Client: The target is an acyl carrier protein from Rhodospirillales, or one domain of it: MEEMQNDRDSVFQDICGFLEQYNRNKVEITGSTDLNSDLNIDSVAAMDIIMEVEDRYEIDIPINLVAELRTVDDLVSAVQKQKEAG

The starting binder is an antibody Fv: VH: EVQLLESGGGLVQPGGSLRLSCAASGFNVVFFAMSWVRQAPGKGLEWVSSIHPYYPIGYYADSVKGRFTISRDNSKNTLYLQMNSLRAEDTAVYYCARRNNWNHSGETRGGVWGQGTTVTVSS VL: QAVLTQPASLSASPGASASLTCTLRSGFNIGQKGIYWYQQKPGSPPQYLLRYYSDSEKQQGSGVPSRFSGSKDASANAGILLISGLQSEDEADYYCMINHLGIMVFGGGTKLTVL

The predicted pose of the binder on its target:
């Protein structure tokens, strides 16, 4: 049973759902999608997305993790790390 | 222990000003979205204002835009609500609250609210 | 704008169940939101009851009896607070709330009368 990969896939799908309101060009969102250059998400919008994610999972994402986020995979990994930290 | 303590309420005449304070302990206000919520006598809960974590970007209910300013002083770990051009309909108990009721057991989930401070606007 | 709508009042008999609805405006999806519920008795501040996201992700407030439970009705885009085994002390105002982009969005509240 691959619960770690299934949880990551679920987080990825949730995050893609949050990102759709910013996906104006309707590009395919993948793990390598860059939040700024591919989706035109500026720092205010990025913080709004972070707060949506924190609310969804009832987690706090530390500023040092937020500052390093560039791609969708970065965001998924940050969520998984904070869910496990608990 | 996470705690919020509001102060600065009182009686003020219409057109007056008042500054509410919310002293926080057990966490740093800069890391969280913080909110003011009010309740007029006999009425429901009304969101008033929120401030972004890390940024001095405030959001406001339409009923208070242009009159109220939310801010924080990170060195004092304190949230503020500057209320100008007060009106009778601003009379309420004002609560501060921390957003993000994360997965903690017990009272910190949905319960990180202050006790409230009463503002009365009366001529 | 995210808007939550609650009926203004509801009556139910002691020992019965009450089902309080909290409907989210179309254009937003209740399935993507944790629904928070608060109880307020006359002369007292609001008290947190519970949060419901899903059957596998829900949180009860400290000291809140298990006869209070949350659910969602996806077809109605609504959160639901169920109070079973109603007691006279359950007569109160009940508020739902969601967090949205740093904003606390409250419903207008439901006055529950236990007759």
């Amino acid at each position: 049973m691959e619960e770690m990969q299934n949880d990551r896939d679920s987080v990825f799908q949730d995050i893609c759902g949050f990102l759709e309101q910013y996906n104006r060009n309707k590009v395919e969102i993948t793990g390598s999608t860059d939040l700024n250059s591919d989706l035109n998400i500026d720092s205010v919008a990025a913080m709004d997305i972070i707060m949506e994610v924190e609310d969804r999972y009832e987690i706090d994402i530390p500023i040092n993790l937020v500052a390093e986020l560039r791609t969708v995979d970065d965001l998924v990994s940050a969520v998984q790390k904070q869910k496990e930290a608990g | 222990e996470v705690q919020l303590l509001e102060s600065g309420g009182g009686l003020v005449q219409p057109g007056g000003s008042l500054r509410l304070s919310c002293a926080a302990s057990g966490f740093n206000v800069v890391f969280f979205a913080m909110s003011w919520v009010r309740q007029a006598p006999g009425k429901g809960l009304e969101w008033v204002s929120s401030i972004h974590p890390y940024y001095p970007i405030g959001y406001y209910a339409d009923s208070v835009k242009g009159r109220f300013t939310i801010s924080r002083d990170n060195s004092k770990n304190t949230l503020y609500l500057q209320m100008n051009s007060l009106r009778a309909e601003d009379t309420a108990v004002y609560y501060c609250a921390r957003r993000n009721n994360w997965n903690h057991s017990g009272e910190t989930r949905g319960g990180v609210w202050g006790q409230g401070t009463t503002v009365t606007v009366s001529s | 704008q995210a808007v939550l709508t609650q009926p203004a009042s509801l009556s139910a008999s002691p020992g019965a169940s009450a089902s309080l609805t909290c409907t989210l405006r179309s254009g937003f999806n209740i399935g993507q939101k944790g629904i928070y519920w608060y109880q307020q008795k006359p002369g007292s501040p609001p008290q947190y009851l519970l949060r419901y996201y899903s059957d596998s992700e829900k949180q009860q407030g400290s000291g809140v009896p298990s006869r209070f439970s949350g659910s969602k009705d996806a077809s109605a885009n609504a959160g639901i607070l169920l109070i079973s085994g109603l007691q006279s002390e359950d007569e109160a105002d009940y508020y739902c709330m969601i967090n949205h982009l740093g904003i606390m969005v409250f419903g207008g509240g439901t006055k529950l009368t236990v007759l």

What is the site like?

Consultant: It is largely helical and acidic. The target's D48, E52, E54, D55 and loop residue E58 are joined by the basic R56 and the nonpolar M47, M51 and I63. Numbering is sequential along each chain. I call binder residues heavy or light, and unlabelled residues are the target's. All structures and outcomes here are computed predictions, untested by experiment.

Client: What does the mutation light K33Y, in CDR-L1, do?

Consultant: Its predicted effect is neutral, so the start remains the parent, our best design so far. The lysine's salt bridge to E52 becomes a glancing contact, perhaps offset by new packing of light Y36 on D55 and light Q59 on E58.

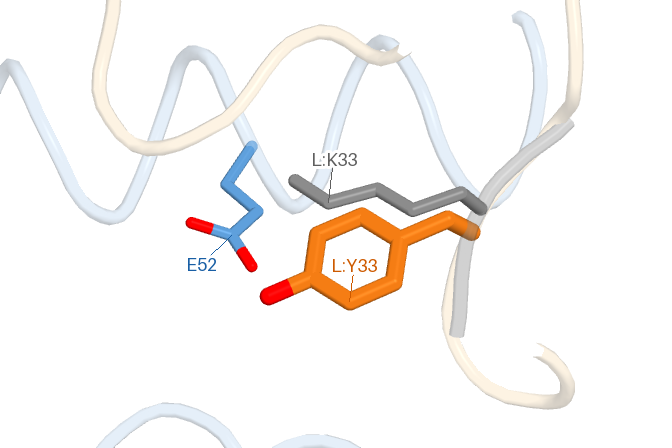
Light K33Y beside target E52, with the old side chain gray, the new one orange and target residues blue. These views use one predicted model apiece and draw its polar contacts as dashes; the description keeps to bonds found in a majority of the models.

Client: And heavy Y54F/light R51H?

Consultant: That is far inferior by the score. In the parent, the CDR-H2 tyrosine rests on I63, while the framework arginine pairs with E58 and hydrogen-bonds to the R56 backbone. The variant has no reliable pose. Losing the charge pair may matter, but either mutation could be responsible.

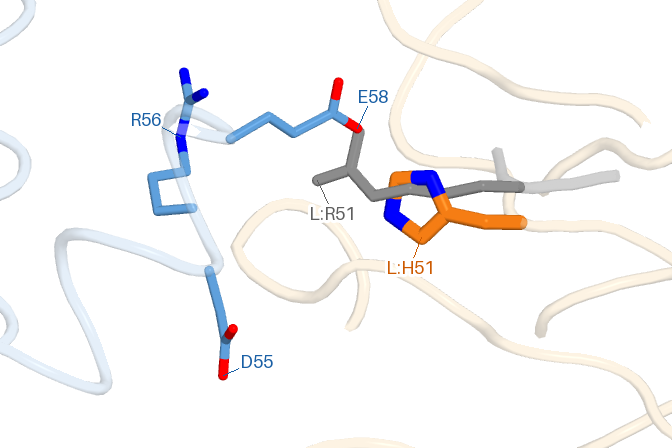
Light R51H with target D55, R56 and E58.

Client: What about heavy H52F/light H100G?

Consultant: The predicted effect is strongly negative. The CDR-H2 histidine lies against M47 and M51, and the CDR-L3 histidine makes a hydrogen bond to E52 that glycine has no side chain to reproduce. The variant cannot be placed with confidence, so its contacts are unknown.

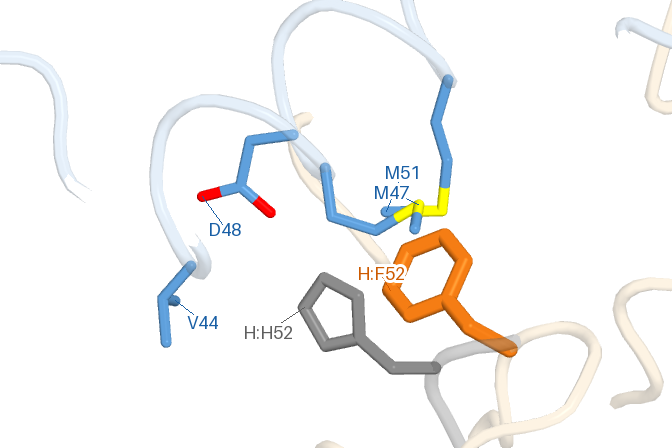
Heavy H52F laid onto the parent's pose, with target V44, M47, D48 and M51.

Client: How does heavy N103G/light G102D fare?

Consultant: It is inferior by the score. These CDR3 positions only graze the target, at G86 and M51 respectively. An added carboxylate may be unwelcome near this acidic surface, though the new pose is too uncertain to tell.

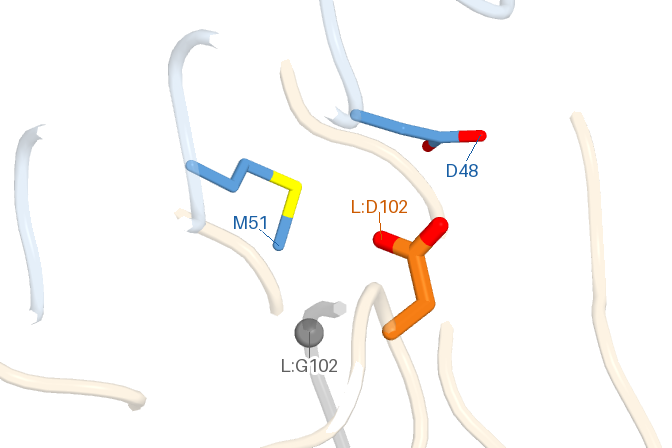
Light G102D with target D48 and M51.

Client: What happens with light N99Y, in CDR-L3?

Consultant: The predicted effect is positive, and this becomes the parent. Tyrosine gives up the asparagine's hydrogen bond to D55 but still packs there. Heavy P53 gains contact with D60, and heavy W102 moves its packing from E58 to K83, while heavy H52 leaves M51. The benefit may come from that wider adjustment.

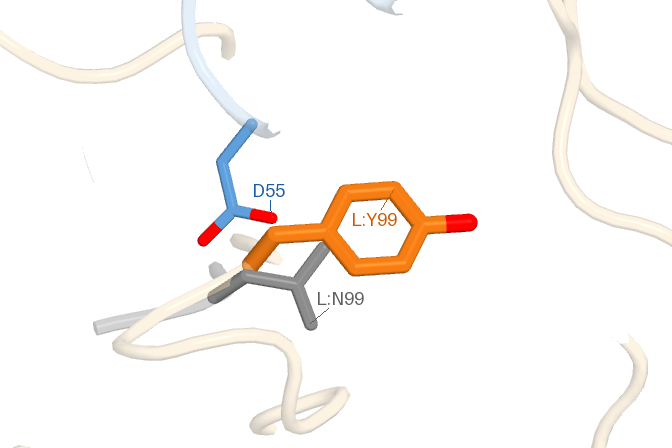
Light N99Y with target D55.

Client: And a round with heavy R109K/light E57Y?

Consultant: It is about level by the score, so the parent stays. The CDR-H3 arginine's salt bridge to E58 goes, as does the CDR-L2 glutamate's to R56. The lysine finds no steady partner, but the tyrosine packs against target Y57 and E58. The pose shifts, bringing heavy H52 to M47 and D48, which may compensate.

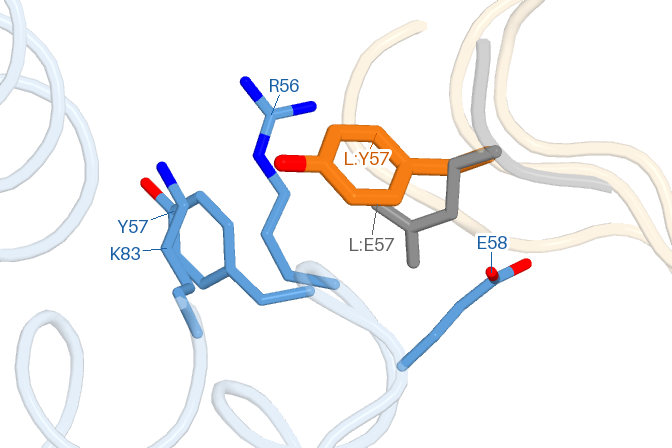
Light E57Y, with the old binder laid onto the new pose, beside target R56, Y57, E58 and K83.

Client: What of light R51Y/L101Y?

Consultant: The predicted effect is negative. Light Y51 only brushes R56 and E58, losing the arginine's hydrogen bond and packing. In CDR-L3, light Y101 covers D48 and E52 as leucine does, but drops the backbone hydrogen bond to E52. Either loss could contribute.

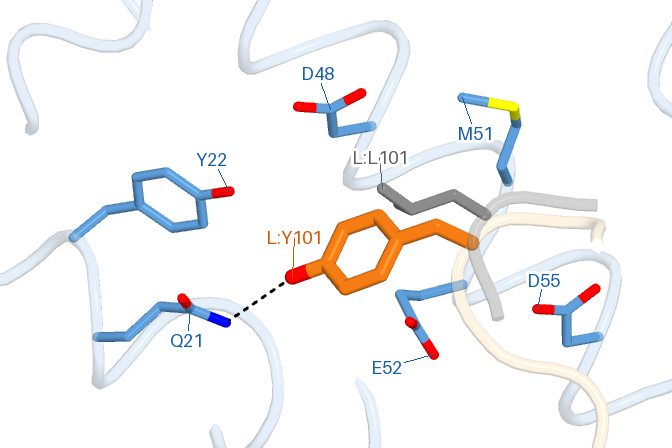
Light L101Y with target Q21, Y22, D48, M51, E52 and D55.

Client: And light R51F/Y53N?

Consultant: By the score it is far inferior. Both original residues hydrogen-bond to R56, and the CDR-L2 tyrosine also leans on it. No dependable pose emerges, so a disrupted hold on R56 is only an inference.

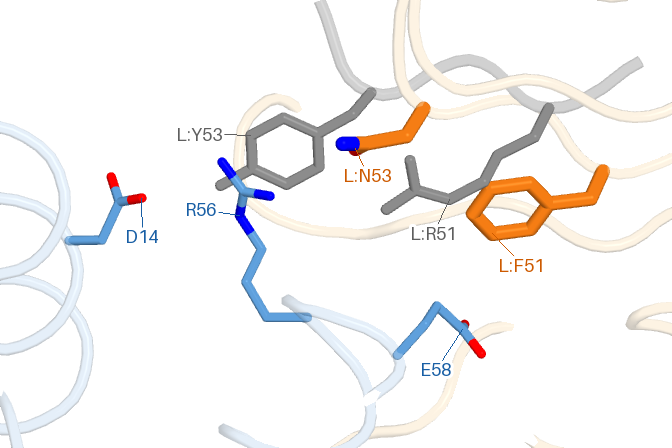
Light R51F/Y53N with target D14, R56 and E58.

Client: How about light Q32M/R51E?

Consultant: This pair is inferior by the score. In CDR-L1, methionine keeps the glutamine's packing on F18 but loses its hydrogen bond to the G17 backbone. Light E51 gives up the arginine's contacts and puts a negative charge near E58, which probably repels it.

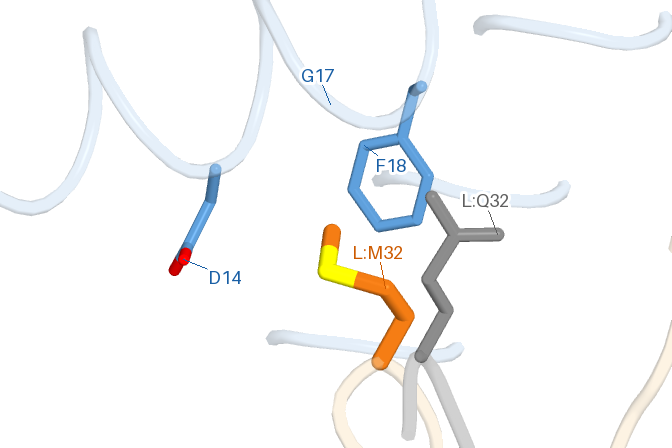
Light Q32M with target D14, G17 and F18.

Client: What does heavy Y55A/light Y53L give?

Consultant: A negative predicted effect. Alanine removes the CDR-H2 ring from M47 and I63, while leucine still touches R56 but cannot hydrogen-bond to it. The pose also shifts, and heavy R99 loses the salt bridge it makes to D55 in the parent, so several causes are plausible.

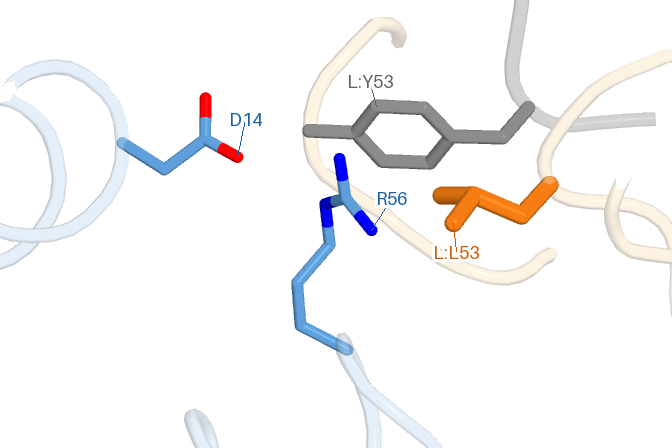
Light Y53L with target D14 and R56.

Client: And heavy R99K/light L101R?

Consultant: It is superior by the score, and both mutations pass into the parent. In CDR-H3, lysine preserves the salt bridge to D55. Light R101 keeps the leucine's packing on D48 and E52, reaches M51, and forms salt bridges with both acids. A long, positive side chain seems well suited there, although this round does not separate the two mutations.

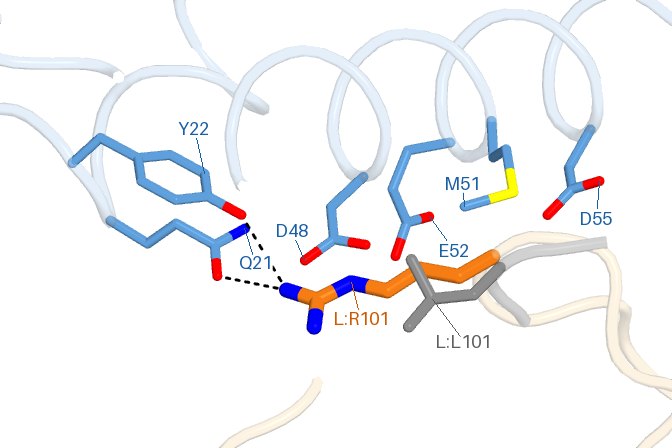
Light L101R with target Q21, Y22, D48, M51, E52 and D55.

Client: What about heavy Y59F/light R101G?

Consultant: The predicted effect is strongly negative. Either ring at heavy 59, in CDR-H2, sits against M51. Glycine, however, forfeits the salt bridges to D48 and E52 and scarcely reaches M51, making it the likelier cause.

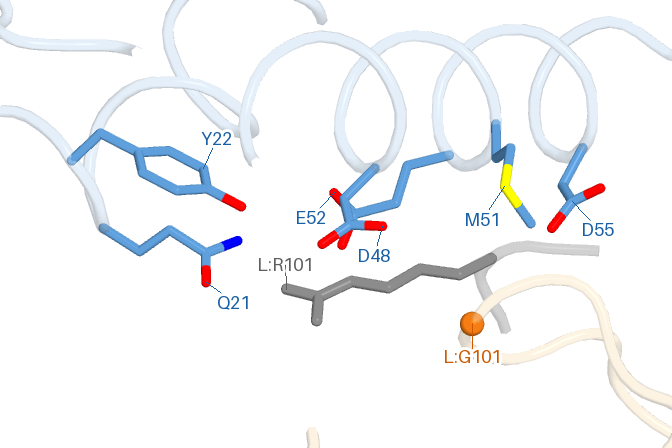
Light R101G with target Q21, Y22, D48, M51, E52 and D55.

Client: How does heavy Y55R do alone?

Consultant: The score is essentially unchanged, and the parent stands. The tyrosine's packing on M47 and I63 gives way to faint contact with M47 and M51. Heavy R109 gains a salt bridge to E58 as heavy W102 loses a hydrogen bond there, possibly an even trade.

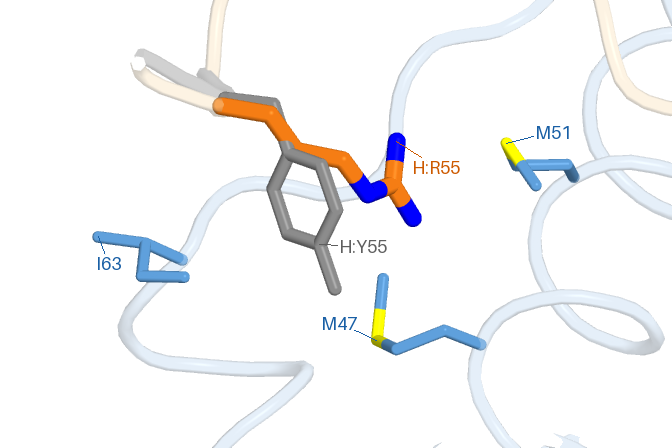
Heavy Y55R with target M47, M51 and I63.

Client: And light Y53F/R101G?

Consultant: That variant is far inferior by the score. Phenylalanine stays against R56 without the hydroxyl's hydrogen bond. Glycine offers just a backbone hydrogen bond to E52 in place of the arginine's packing and salt bridges. Both rounds containing light R101G fall sharply, which suggests that the arginine matters.

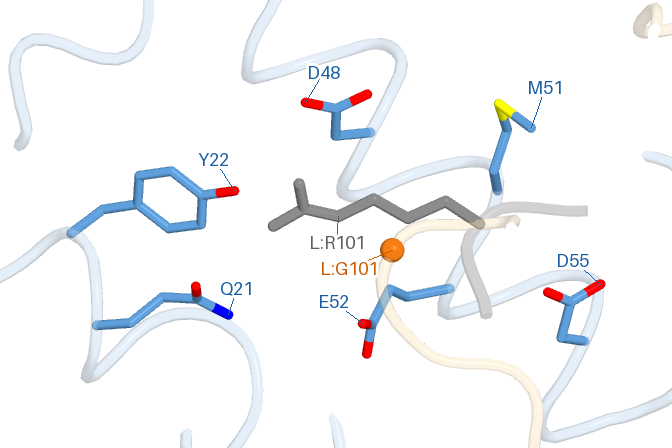
Light R101G with target Q21, Y22, D48, M51, E52 and D55.

Client: What comes of heavy H52R/W102V?

Consultant: The predicted effect is positive, making this the parent. Arginine turns the histidine's hydrogen bond with E54 into a salt bridge and also bonds to the I61 backbone. In CDR-H3, valine loses one of the tryptophan's hydrogen bonds to E58 but retains the packing and backbone pairing. The new charge pair may explain the gain, though neither mutation appears alone.

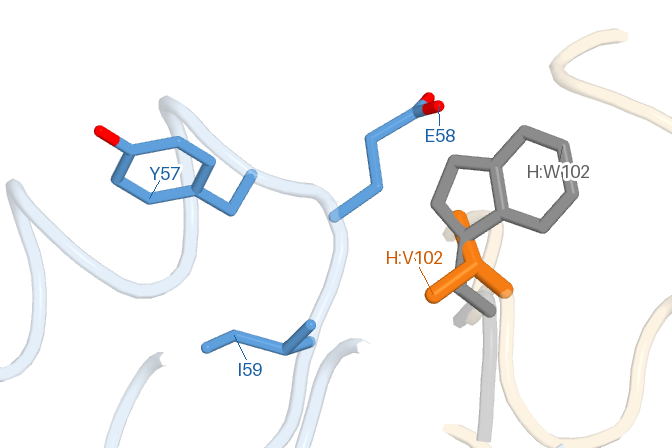
Heavy W102V with target Y57, E58 and I59.

Client: And heavy K99R/N103L?

Consultant: It roughly ties by the score and is not kept. Arginine pairs with D55 as lysine does. Leucine exchanges the asparagine's hydrogen bond to the Q82 backbone for packing on Q82 and E84, still touching A85. Light K33 and light H100 lose their bonds to E52, perhaps cancelling any benefit.

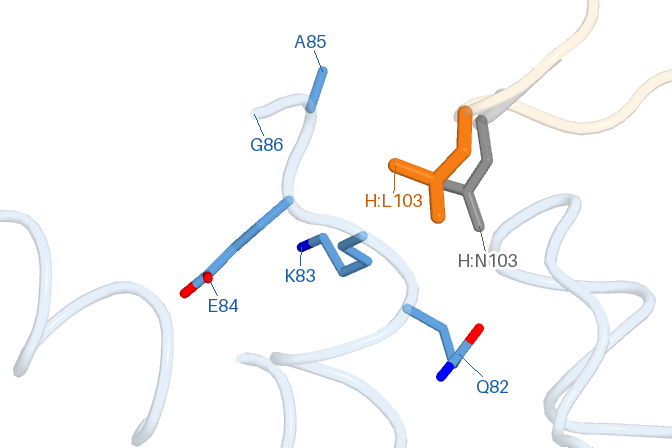
Heavy N103L with target Q82, K83, E84, A85 and G86.

Client: What about heavy N103G/light Q32L?

Consultant: The predicted effect is neutral, leaving the parent in place. Glycine loses the bond to Q82 and only skims A85 and G86. Leucine stays on F18 without the bond to G17. Both hydrogen bonds appear dispensable here.

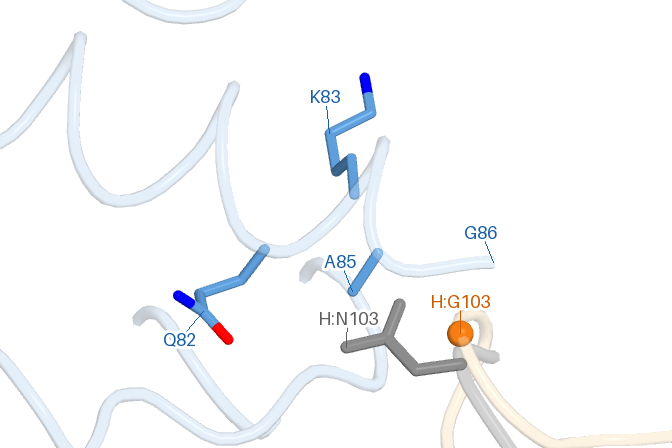
Heavy N103G with target Q82, K83, A85 and G86.

Client: Which design is best overall?

Consultant: The one carrying heavy H52R/R99K/W102V and light N99Y/L101R, which has a confidently predicted interface and is far superior to the start by the score: VH: EVQLLESGGGLVQPGGSLRLSCAASGFNVVFFAMSWVRQAPGKGLEWVSSIRPYYPIGYYADSVKGRFTISRDNSKNTLYLQMNSLRAEDTAVYYCARKNNVNHSGETRGGVWGQGTTVTVSS VL: QAVLTQPASLSASPGASASLTCTLRSGFNIGQKGIYWYQQKPGSPPQYLLRYYSDSEKQQGSGVPSRFSGSKDASANAGILLISGLQSEDEADYYCMIYHRGIMVFGGGTKLTVL

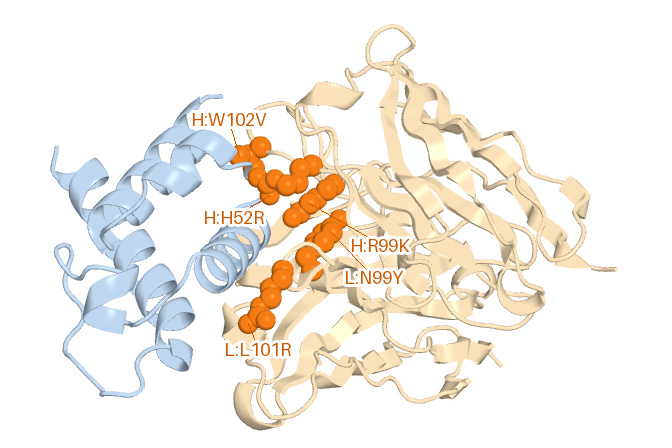
The whole final complex, with the target pale blue, the binder pale orange and side chains that differ from the start as orange spheres.

Client: So what does this target want from a binder?

Consultant: The predictions favor long, positive side chains facing its acids: arginine at light 101 for D48 and E52, arginine at heavy 52 for E54, and lysine or arginine at heavy 99 for D55. They also favor tyrosine at light 99 against D55, the only gain traced to a single mutation. Around R56 and E58, they support keeping light R51 and light Y53, while valine suffices at heavy 102 for packing and backbone pairing with E58.

Light 32 and 33 and heavy 55 and 103 tolerate some substitutions. The changes to avoid are glycine at light 101, acids at light 51 or 102, and replacing light R51 or light Y53, although each of these warnings rests on paired mutations.